# An antibody Fv against a PEGA domain-containing protein

The target was a PEGA domain-containing protein from Streptosporangiaceae, possibly a single domain of it.

Target sequence: MPSLTIALEEGFSGEQVRILLDGEVVFDQADVRTRMQLGMARMLTVEVSPGTHRIQVQVTPQGEPVEMEIDPATAPVVRVSRDVGGLSISASDAPPRYL

Starting Fv: VH: QVQLQESGPGLVKPSETLSLTCTVSGGSIRSSNANWGWIRQPPGKGLEWIGSIFQGIIPLYNPSLKSRVTISVDTSKNQFSLKMNSMTAADTAVYYCARVKPPVGPGKIRDPEQYFEYWGQGTLVTVSS VL: QSALTQPPSVSGAPGQRVAISCTGSSANIGAGVDVHWYQQLPRTAPKLLIYGGSKRPSGVPDRFSGSQSGTSASLVITGLQPEDEADYFCQSLDSDDLATVFGTGTKVTVL

Folding the sequences together gives this model.
């Protein structure tokens, strides 16, 4: 089963963060804080079925969620950051595979 | 099964940059569950994790070394590499590359826990004037 | 940048039982992070011995067993044999800095 990596990177200052994978809550924790020594707040991994999945990230109780569709076969890393404008989400492309 | 082999110089001068390469055979470096790491062991001493690169894209580094370490992947050669700047005598060690696995099951979201499933044979790097 | 603490050495006669402790903290073992163990025979690379707290890879005899509770883990070797003379390292993750940490290492001597 392919693996998906979700990095909560910059701009977290103790918020409660919720992550949904295909509509199911898979992460819901308070006190998410970017740590200067690491340059990130959390790095999370999950095994998923092959194909496209939908990821949604929320800061509760307030804030616009962000979401994207992702296929771990082509883009196995999702990066999430927060600034004054809210959350941002992006995917990192995998390098070409050898067969 | 998967095999790993370190290559690079055995001698490095103080203040210079170490460059090591790990060649992976018997499997693809870009396998969907493949993570890759570097560990070192000073002669007669214990093991110290240097860093790992997850899925060939996102690295984690030992915080005490982070400012001078870079791990990268060259998929065309099925290799991953370690660069370590500003070497000192304290960096003399056997350097190992390893295949890294998470202790995960389907649907469980987790911190980036690691265990080192397969190791290279190691290469001694001596830092000497 | 914490290390897991192990006794520097333990010894036993052939056939005896030895136990190696691995003591961590609330940030690693105490946070529910799995402990892994490695055997390093003289002049060789480490080899995975126990993973996920208690699981043995194929080829590792069942006389090796691992367990963990609270902030500590233990590796037990029963029926000690001369080829078990090696260094043993535990390993976990520090959840505060996301760093993989190894134990200080234990030399097992077979008398």
């Amino acid at each position: 089963m392919p693996s998906l990596t979700i990095a909560l990177e910059e701009g977290f200052s103790g918020e409660q963060v919720r992550i949904l994978l295909d509509g199911e809550v898979v992460f819901d924790q308070a006190d998410v804080r970017t740590r200067m020594q690491l340059g990130m707040a959390r790095m999370l991994t999950v095994e998923v079925s092959p194909g496209t999945h939908r990821i949604q990230v929320q800061v509760t109780p307030q804030g616009e969620p962000v979401e994207m569709e992702i296929d771990p076969a082509t883009a196995p890393v999702v990066r999430v950051s927060r600034d004054v404008g809210g959350l941002s989400i992006s995917a990192s492309d995998a390098p070409p595979r050898y067969l | 099964q998967v095999q790993l082999q370190e290559s690079g110089p055995g001698l490095v001068k103080p203040s210079e940059t170490l460059s090591l390469t790990c060649t992976v055979s018997g499997g693809s470096i870009r396998s969907s569950n493949a993570n890759w790491g570097w560990i070192r062991q000073p002669p007669g001493k214990g093991l110290e994790w240097i860093g790992s690169i997850f899925q060939g894209i996102i690295p984690l580094y030992n915080p005490s070394l982070k400012s001078r370490v870079t791990i990268s992947v060259d998929t065309s050669k099925n290799q991953f590499s370690l660069k370590m700047n500003s070497m000192t005598a304290a960096d003399t060690a056997v350097y190992y590359c390893a295949r890294v696995k998470p202790p995960v099951g389907p649907g469980k979201i987790r911190d980036p826990e690691q265990y080192f499933e397969y190791w290279g044979q190691g290469t001694l790097v001596t830092v000497s004037s | 940048q914490s290390a897991l603490t192990q006794p520097p050495s333990v010894s036993g006669a052939p056939g005896q039982r030895v136990a190696i402790s691995c003591t961590g903290s609330s940030a690693n073992i105490g946070a529910g992070v799995d402990v892994h163990w490695y055997q390093q025979l003289p002049r060789t690379a480490p080899k995975l011995l126990i993973y996920g707290g208690s699981k043995r890879p194929s080829g590792v005899p069942d006389r090796f067993s691992g367990s963990q509770s609270g902030t500590s883990a233990s590796l037990v070797i029963t029926g000690l044999q001369p080829e078990d003379e090696a260094d043993y390292f535990c390993q976990s993750l520090d959840s505060d800095d996301l760093a993989t940490v190894f134990g200080t290492g234990t030399k097992v001597t077979v008398l």

Residues are numbered sequentially along each chain, not by an antibody scheme. Every structure and outcome here came from computational prediction, with no assay behind it.

The site spanned several target strands and their adjoining loops. In the starting model, heavy-chain CDR-H2 lay across a largely nonpolar patch that included target M43, P76, V77 and P95. CDR-H3 ran along the target strand from R42 to E47, and light-chain CDR-L3 reached the target loop carrying R35 and L38. Each step applied one or more swaps to the running best, initially the starting Fv.

## The heavy-chain loops on the target strands

Step 1 was heavy-chain I58A, and this form was predicted to perform far worse against the target than the running best. I58 had rested against target M43, V77 and R79, whereas the alanine variant could not be placed reliably on the target. Alanine's lone methyl group probably left too much of that patch uncovered, and I58 stayed.

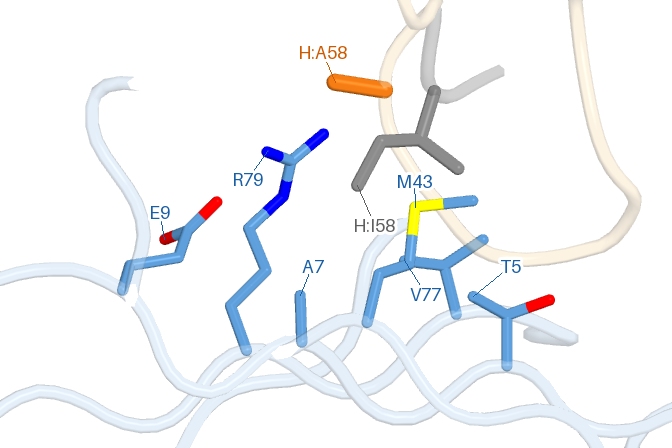
Heavy-chain I58A laid onto the earlier pose near target M43, V77 and R79, with the old side chain gray, the new one orange and target residues blue. Throughout, dashed lines are the polar contacts of just the one model drawn; only those that persist from model to model count as bonds in the text.

Step 2 combined heavy-chain R30S/G56L/R110K, and the complex was predicted to form more readily. G56 had made no lasting contact, while L56 lay against target P95. Position 30 only brushed the target before and after, and position 110 kept its backbone-to-backbone hydrogen bond with target T45. The added nonpolar contact was a plausible source of the gain, but no swap was tested alone. All three were carried forward.

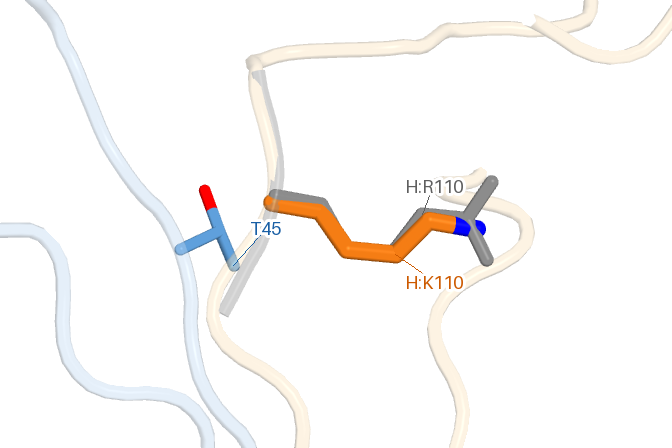
Heavy-chain R110K beside target T45.

With heavy-chain D111E in step 3, the binder was expected to bind less tightly. Both acids formed a salt bridge with target R42, but heavy-chain I57 lost target P76 and P95, and heavy-chain L60 lost target M40. Making room for glutamate's extra methylene may have disturbed the fit. The swap was dropped.

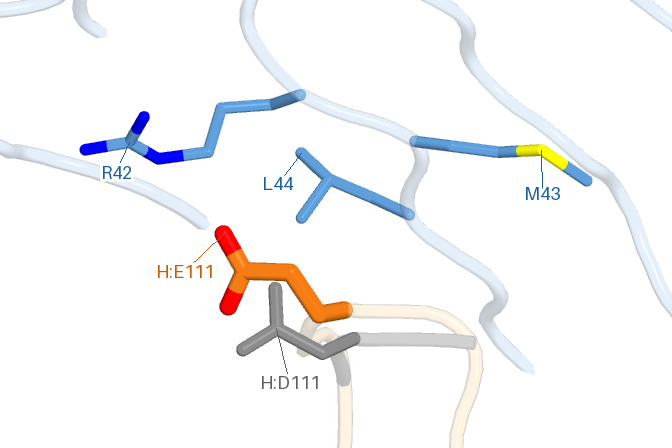
Heavy-chain D111E beside target R42, M43 and L44.

In step 4, the heavy-chain F54K form performed far worse in the prediction than the running best. The phenylalanine ring had lain on target M43, and with lysine no dependable complex emerged. Aromatic rings pair well with methionine, so a flexible, charged side chain was probably a poor substitute. F54 stayed.

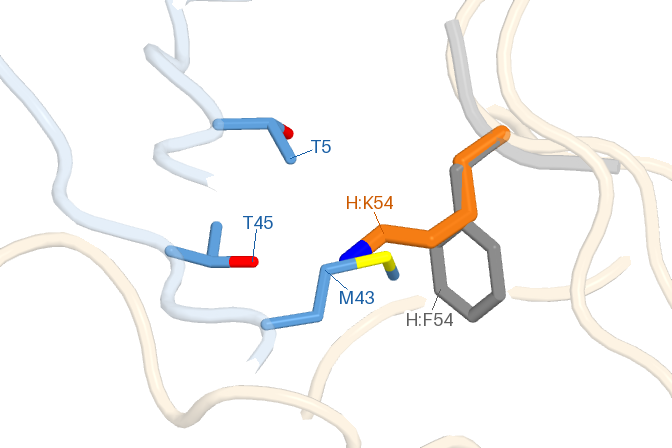
Heavy-chain F54K laid onto the earlier pose near target T5, M43 and T45.

## CDR-L3 and CDR-H2

Step 5 made light-chain D96I, and the complex was predicted to form about as readily as before. This residue hydrogen-bonded to target R35 through its backbone, which isoleucine did too, likely explaining the tolerance. Elsewhere, CDR-H1 gained hydrogen bonds to target R97 and Y98, while heavy-chain I57 lost target P76 and P95. The swap was not kept.

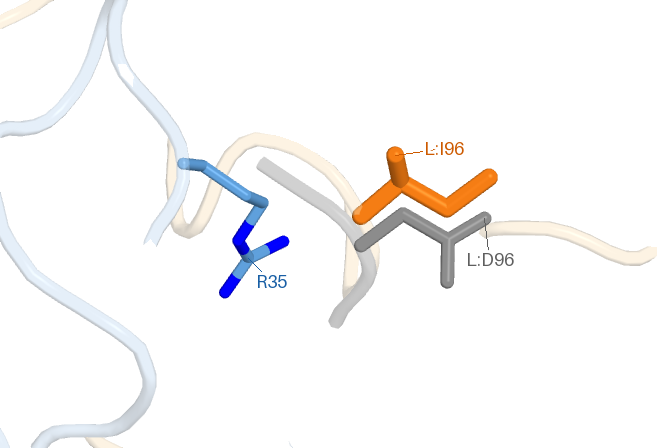
Light-chain D96I beside target R35.

With heavy-chain Q55H in step 6, the binder was expected to bind more tightly. Histidine preserved the hydrogen bond to target T5 and the contacts with target P76 and V77, and it leaned on target S3 where glutamine had bonded to the backbone. Heavy-chain N33 picked up a hydrogen bond to that backbone, while heavy-chain L60 lost target M40. A flat ring able to both pack and hydrogen-bond seemed to suit this partly polar spot. Q55H joined the running best.

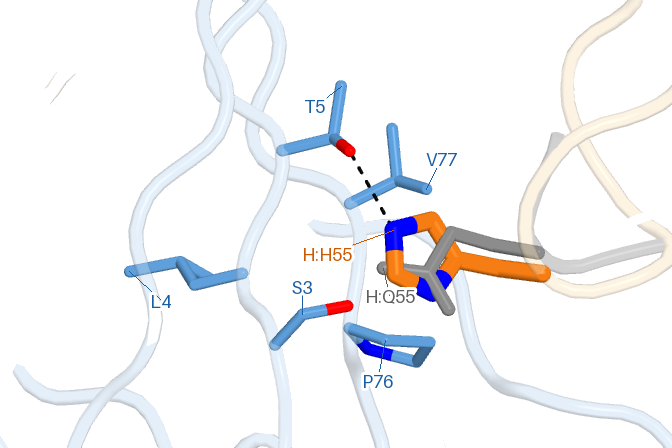
Heavy-chain Q55H among target S3, T5, P76 and V77.

In step 7, the light-chain L98I form was predicted to outperform the running best. Leucine had contacted target L38, and isoleucine reached target M40 as well. Heavy-chain L60 regained target M40, and heavy-chain P63 and K66 settled against target L38, although heavy-chain I58 lost target M43. Moving the side chain's branch closer to the backbone apparently helped both chains close around this hydrophobic target loop. The swap was kept.

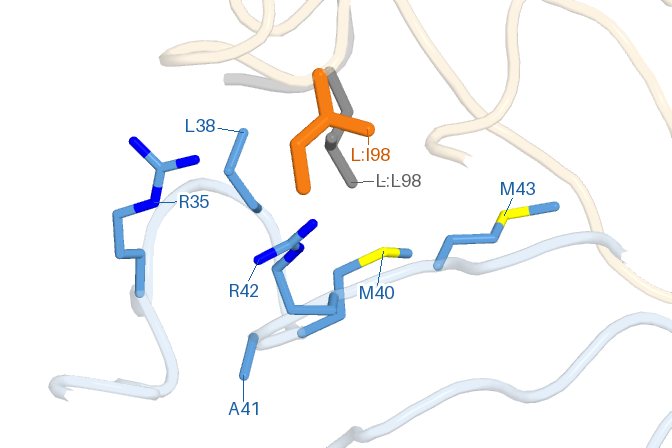
Light-chain L98I near target R35, L38, M40 and R42.

## CDR-H1 and the loops along the strands

Step 8 was heavy-chain S32E, and the modelled complex formed less readily. Serine had no stable partner, whereas glutamate touched target P2. Heavy-chain S30 also gained a backbone hydrogen bond to target R97, and heavy-chain L60 lost target M40. These contacts did not clearly explain the decline, since the same loss had accompanied an improvement in step 6. S32 stayed.

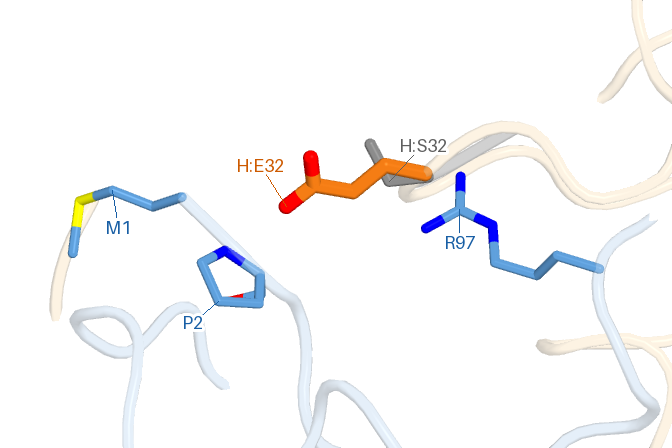
Heavy-chain S32E near target M1, P2 and R97.

Step 9 repeated heavy-chain D111E on the newer running best, and binding was again expected to be weaker. This time the salt bridge disappeared, leaving glutamate only grazing target R42, M43 and L44, and heavy-chain L60 again lost target M40. Glutamate had now fared worse with and without the bridge, suggesting that side-chain length mattered here as well as charge. D111 was retained.

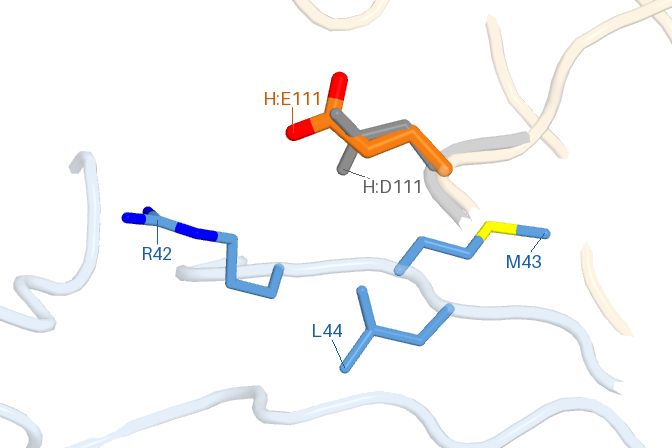
Heavy-chain D111E alongside target R42, M43 and L44.

In step 10, the heavy-chain L56N/I109Y form was computed to perform far worse than the running best. L56 had covered target P95, and I109 had nestled among target V26, F27, L44 and V46. The variant gave no trustworthy binding arrangement. Tyrosine may have been too bulky for that hydrophobic cluster, or asparagine too polar for the proline, but the effects could not be separated. Neither swap was kept.

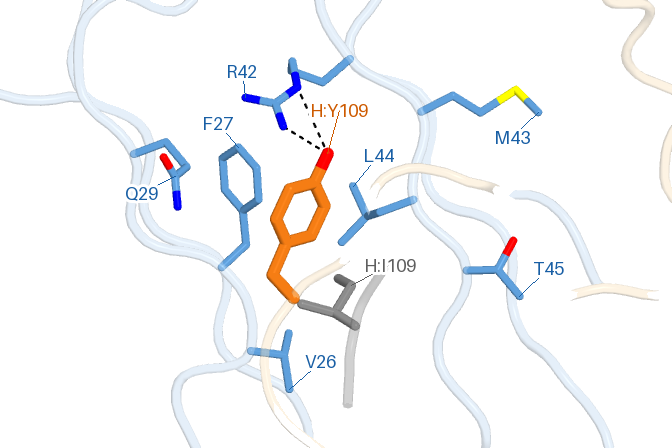
Heavy-chain I109Y near target V26, F27 and L44.

Step 11 paired heavy-chain S32E/D111E, and the complex was predicted to form less readily. The contacts echoed steps 8 and 9: E32 met target P2, position 111 lost its salt bridge to target R42, and heavy-chain L60 left target M40. Each swap had been unfavorable alone, and neither rescued the other. The pair was dropped.

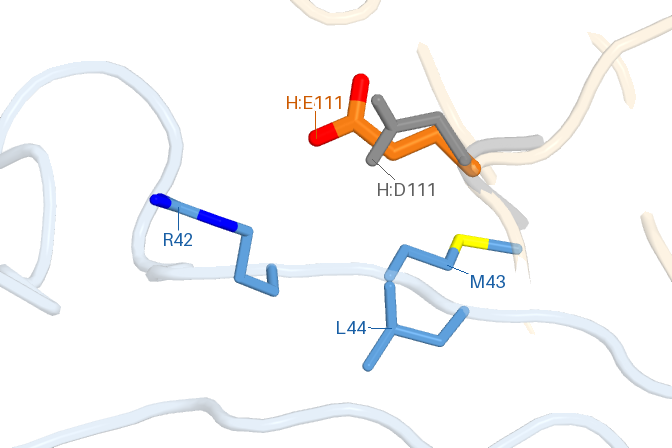
Heavy-chain D111E with target R42, M43 and L44.

## CDR-H2 and the two CDR3 loops

Step 12 joined heavy-chain I58L/D111E to light-chain D97L, and the binder was expected to bind about as tightly as the running best. Heavy-chain I58 had been touching only target V77, while L58 also reached target T5 and M43. Heavy-chain E111 lacked the salt bridge to target R42, and light-chain position 97 stayed at the fringe. Heavy-chain S30 and S32 gained backbone hydrogen bonds with target Y98, as S30 shifted its packing from target R97 to Y98 and heavy-chain I57 left target P76 and D93.

Since D111E alone had been unfavorable, something here probably offset it, perhaps the wider reach of L58. The running best did not change.

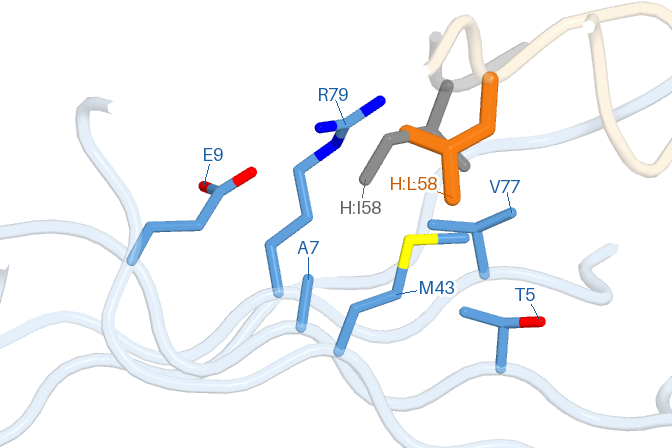
Heavy-chain I58L among target T5, M43, V77 and R79.

Step 13 took light-chain D97L alone, and its predicted performance was on a par with the running best. Aspartate had skimmed target R35 and L38, and leucine skimmed only L38. Neighboring light-chain I98 gained contact with target R35 to no evident benefit. Position 97 seemed too peripheral for its charge to matter much, and the swap was not kept.

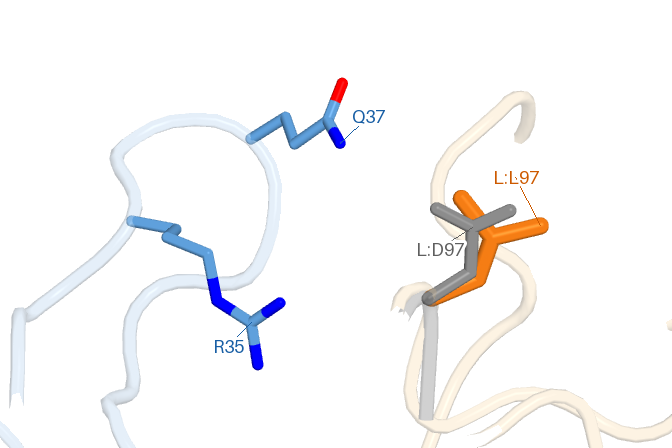
Light-chain D97L near target R35 and Q37.

After heavy-chain G107F in step 14, the complex was predicted to form far less readily. Glycine had made only glancing contact with target V46 and E47, yet the variant could not be positioned with any confidence. Lost contacts alone hardly explained this. Glycine permits tight turns and close backbone approaches, so a large ring may have distorted CDR-H3 or crowded the target strand. G107 stayed.

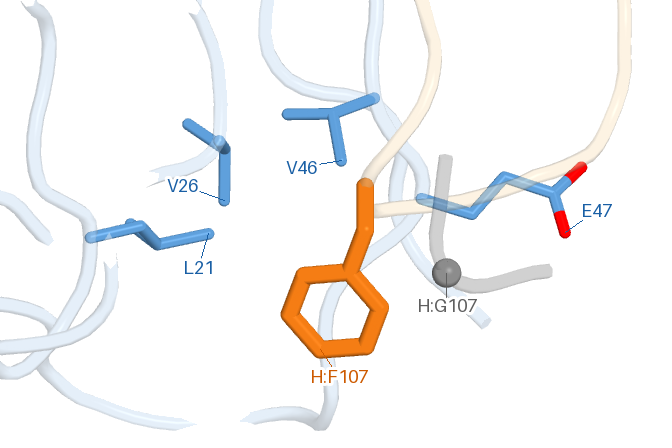
Heavy-chain G107F laid onto the earlier pose near target L21, V26, V46 and E47.

With heavy-chain S28T/I109T and light-chain I98P in step 15, the binder was expected to bind far less tightly. Heavy-chain S28 had scarcely reached target Y98, but heavy-chain I109 had occupied the target cluster of V26, F27, L44 and V46, and light-chain I98 had covered target L38 and M40. There was no reliable model of the new contacts. Threonine offers less nonpolar surface than isoleucine, and proline restricts a loop's backbone, so either isoleucine swap could have been costly. None of the three was isolated or kept.

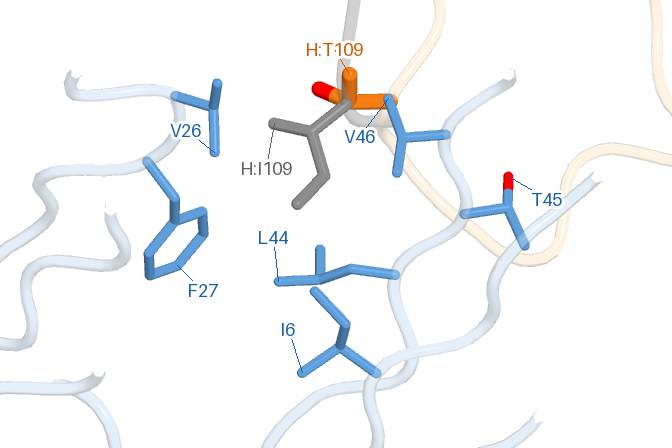
Heavy-chain I109T laid onto the earlier pose near target V26, F27, L44 and V46.

In step 16, the heavy-chain I58L/G105E form was predicted to perform better than the running best. L58 again spanned target T5, M43 and V77, where isoleucine had held only V77. G105 had brushed target E47, while E105 found no consistent partner. Heavy-chain S30 and S32 formed backbone hydrogen bonds with target Y98, S30 also rested against it, and heavy-chain I57 gave up target P76, D93 and P95.

Better coverage by leucine would fit both this result and step 12, but neither swap was tested alone, so an indirect effect of G105E remained possible. Both were carried forward.

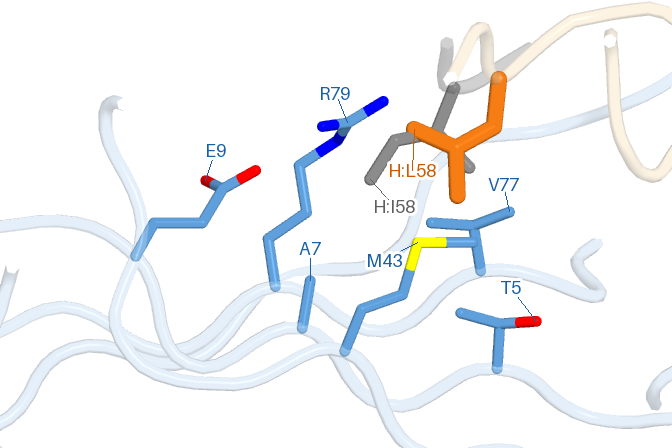
Heavy-chain I58L facing target T5, M43 and V77.

Step 17 made heavy-chain S31Q/I57N/I109N, and the complex was computed to form far less readily. The S31 backbone had hydrogen-bonded to target R97, I57 had lain against target V77, S92 and A94, and I109 had sat among target V26, F27, L44 and V46. No convincing complex was found for the variant. Placing polar amides on two mostly nonpolar surfaces was the likely cause, though each swap's share was unknown. All three were dropped.

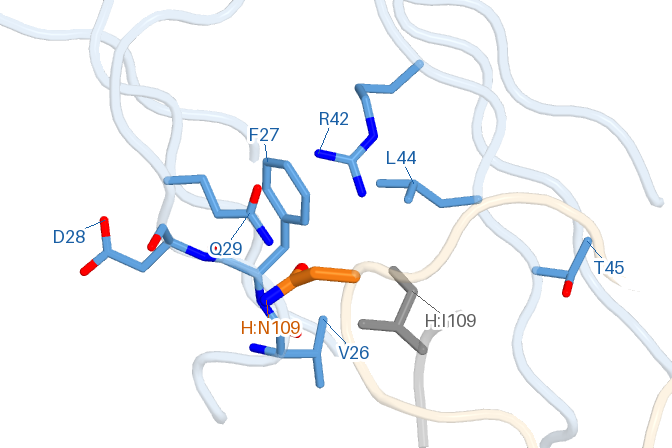
Heavy-chain I109N laid onto the earlier pose near target V26, F27 and L44.

## The whole interface

The overall best was the design from step 16, carrying heavy-chain R30S/Q55H/G56L/I58L/G105E/R110K and light-chain L98I. It was predicted to bind far better than the starting Fv, and its interface was modelled with confidence.

Final Fv: VH: QVQLQESGPGLVKPSETLSLTCTVSGGSISSSNANWGWIRQPPGKGLEWIGSIFHLILPLYNPSLKSRVTISVDTSKNQFSLKMNSMTAADTAVYYCARVKPPVEPGKIKDPEQYFEYWGQGTLVTVSS VL: QSALTQPPSVSGAPGQRVAISCTGSSANIGAGVDVHWYQQLPRTAPKLLIYGGSKRPSGVPDRFSGSQSGTSASLVITGLQPEDEADYFCQSLDSDDIATVFGTGTKVTVL

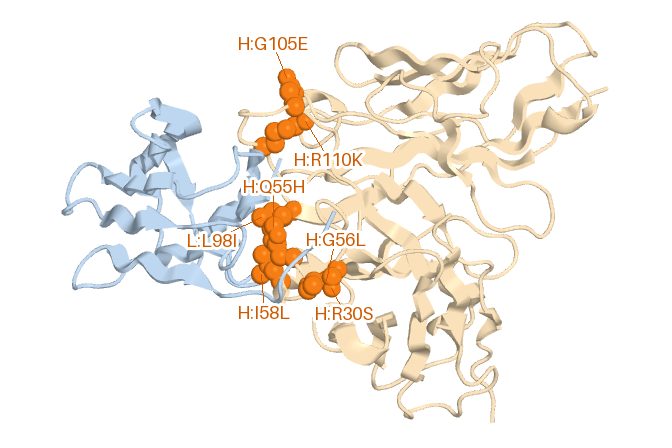
The whole final complex, with the target pale blue, the binder pale orange and side chains that differ from the start shown as orange spheres.

The predictions favored a hydrophobic CDR-H2 over the target patch around M43 and V77. On the heavy chain, that meant an aromatic F54 on target M43, a histidine at 55 that both packed and hydrogen-bonded to target T5, and a large aliphatic residue at 58. Leucines at heavy-chain 56 and 58 each arrived in an improved design, though only alongside other swaps, and heavy-chain I57 continued the nonpolar surface between them.

In CDR-H3, the favored designs kept heavy-chain I109 among target V26, F27, L44 and V46, glycine at heavy-chain 107, and the short acid of heavy-chain D111 opposite target R42. On the light chain, isoleucine was preferred to leucine at 98, against target L38 and M40. Backbone hydrogen bonds tied CDR-H1 to target R97 and Y98, heavy-chain 110 to target T45, and light-chain 96 to target R35. The latter two binder positions tolerated the new side chains tried, as did the peripheral light-chain 97.

On the heavy chain, the predictions argued against alanine at 58, lysine at 54, phenylalanine at 107, and glutamate at 32 or 111. Every variant with a more polar residue at heavy-chain 109 also fared far worse, always in company with other swaps, so a nonpolar side chain of about isoleucine's size remained the best-supported choice there.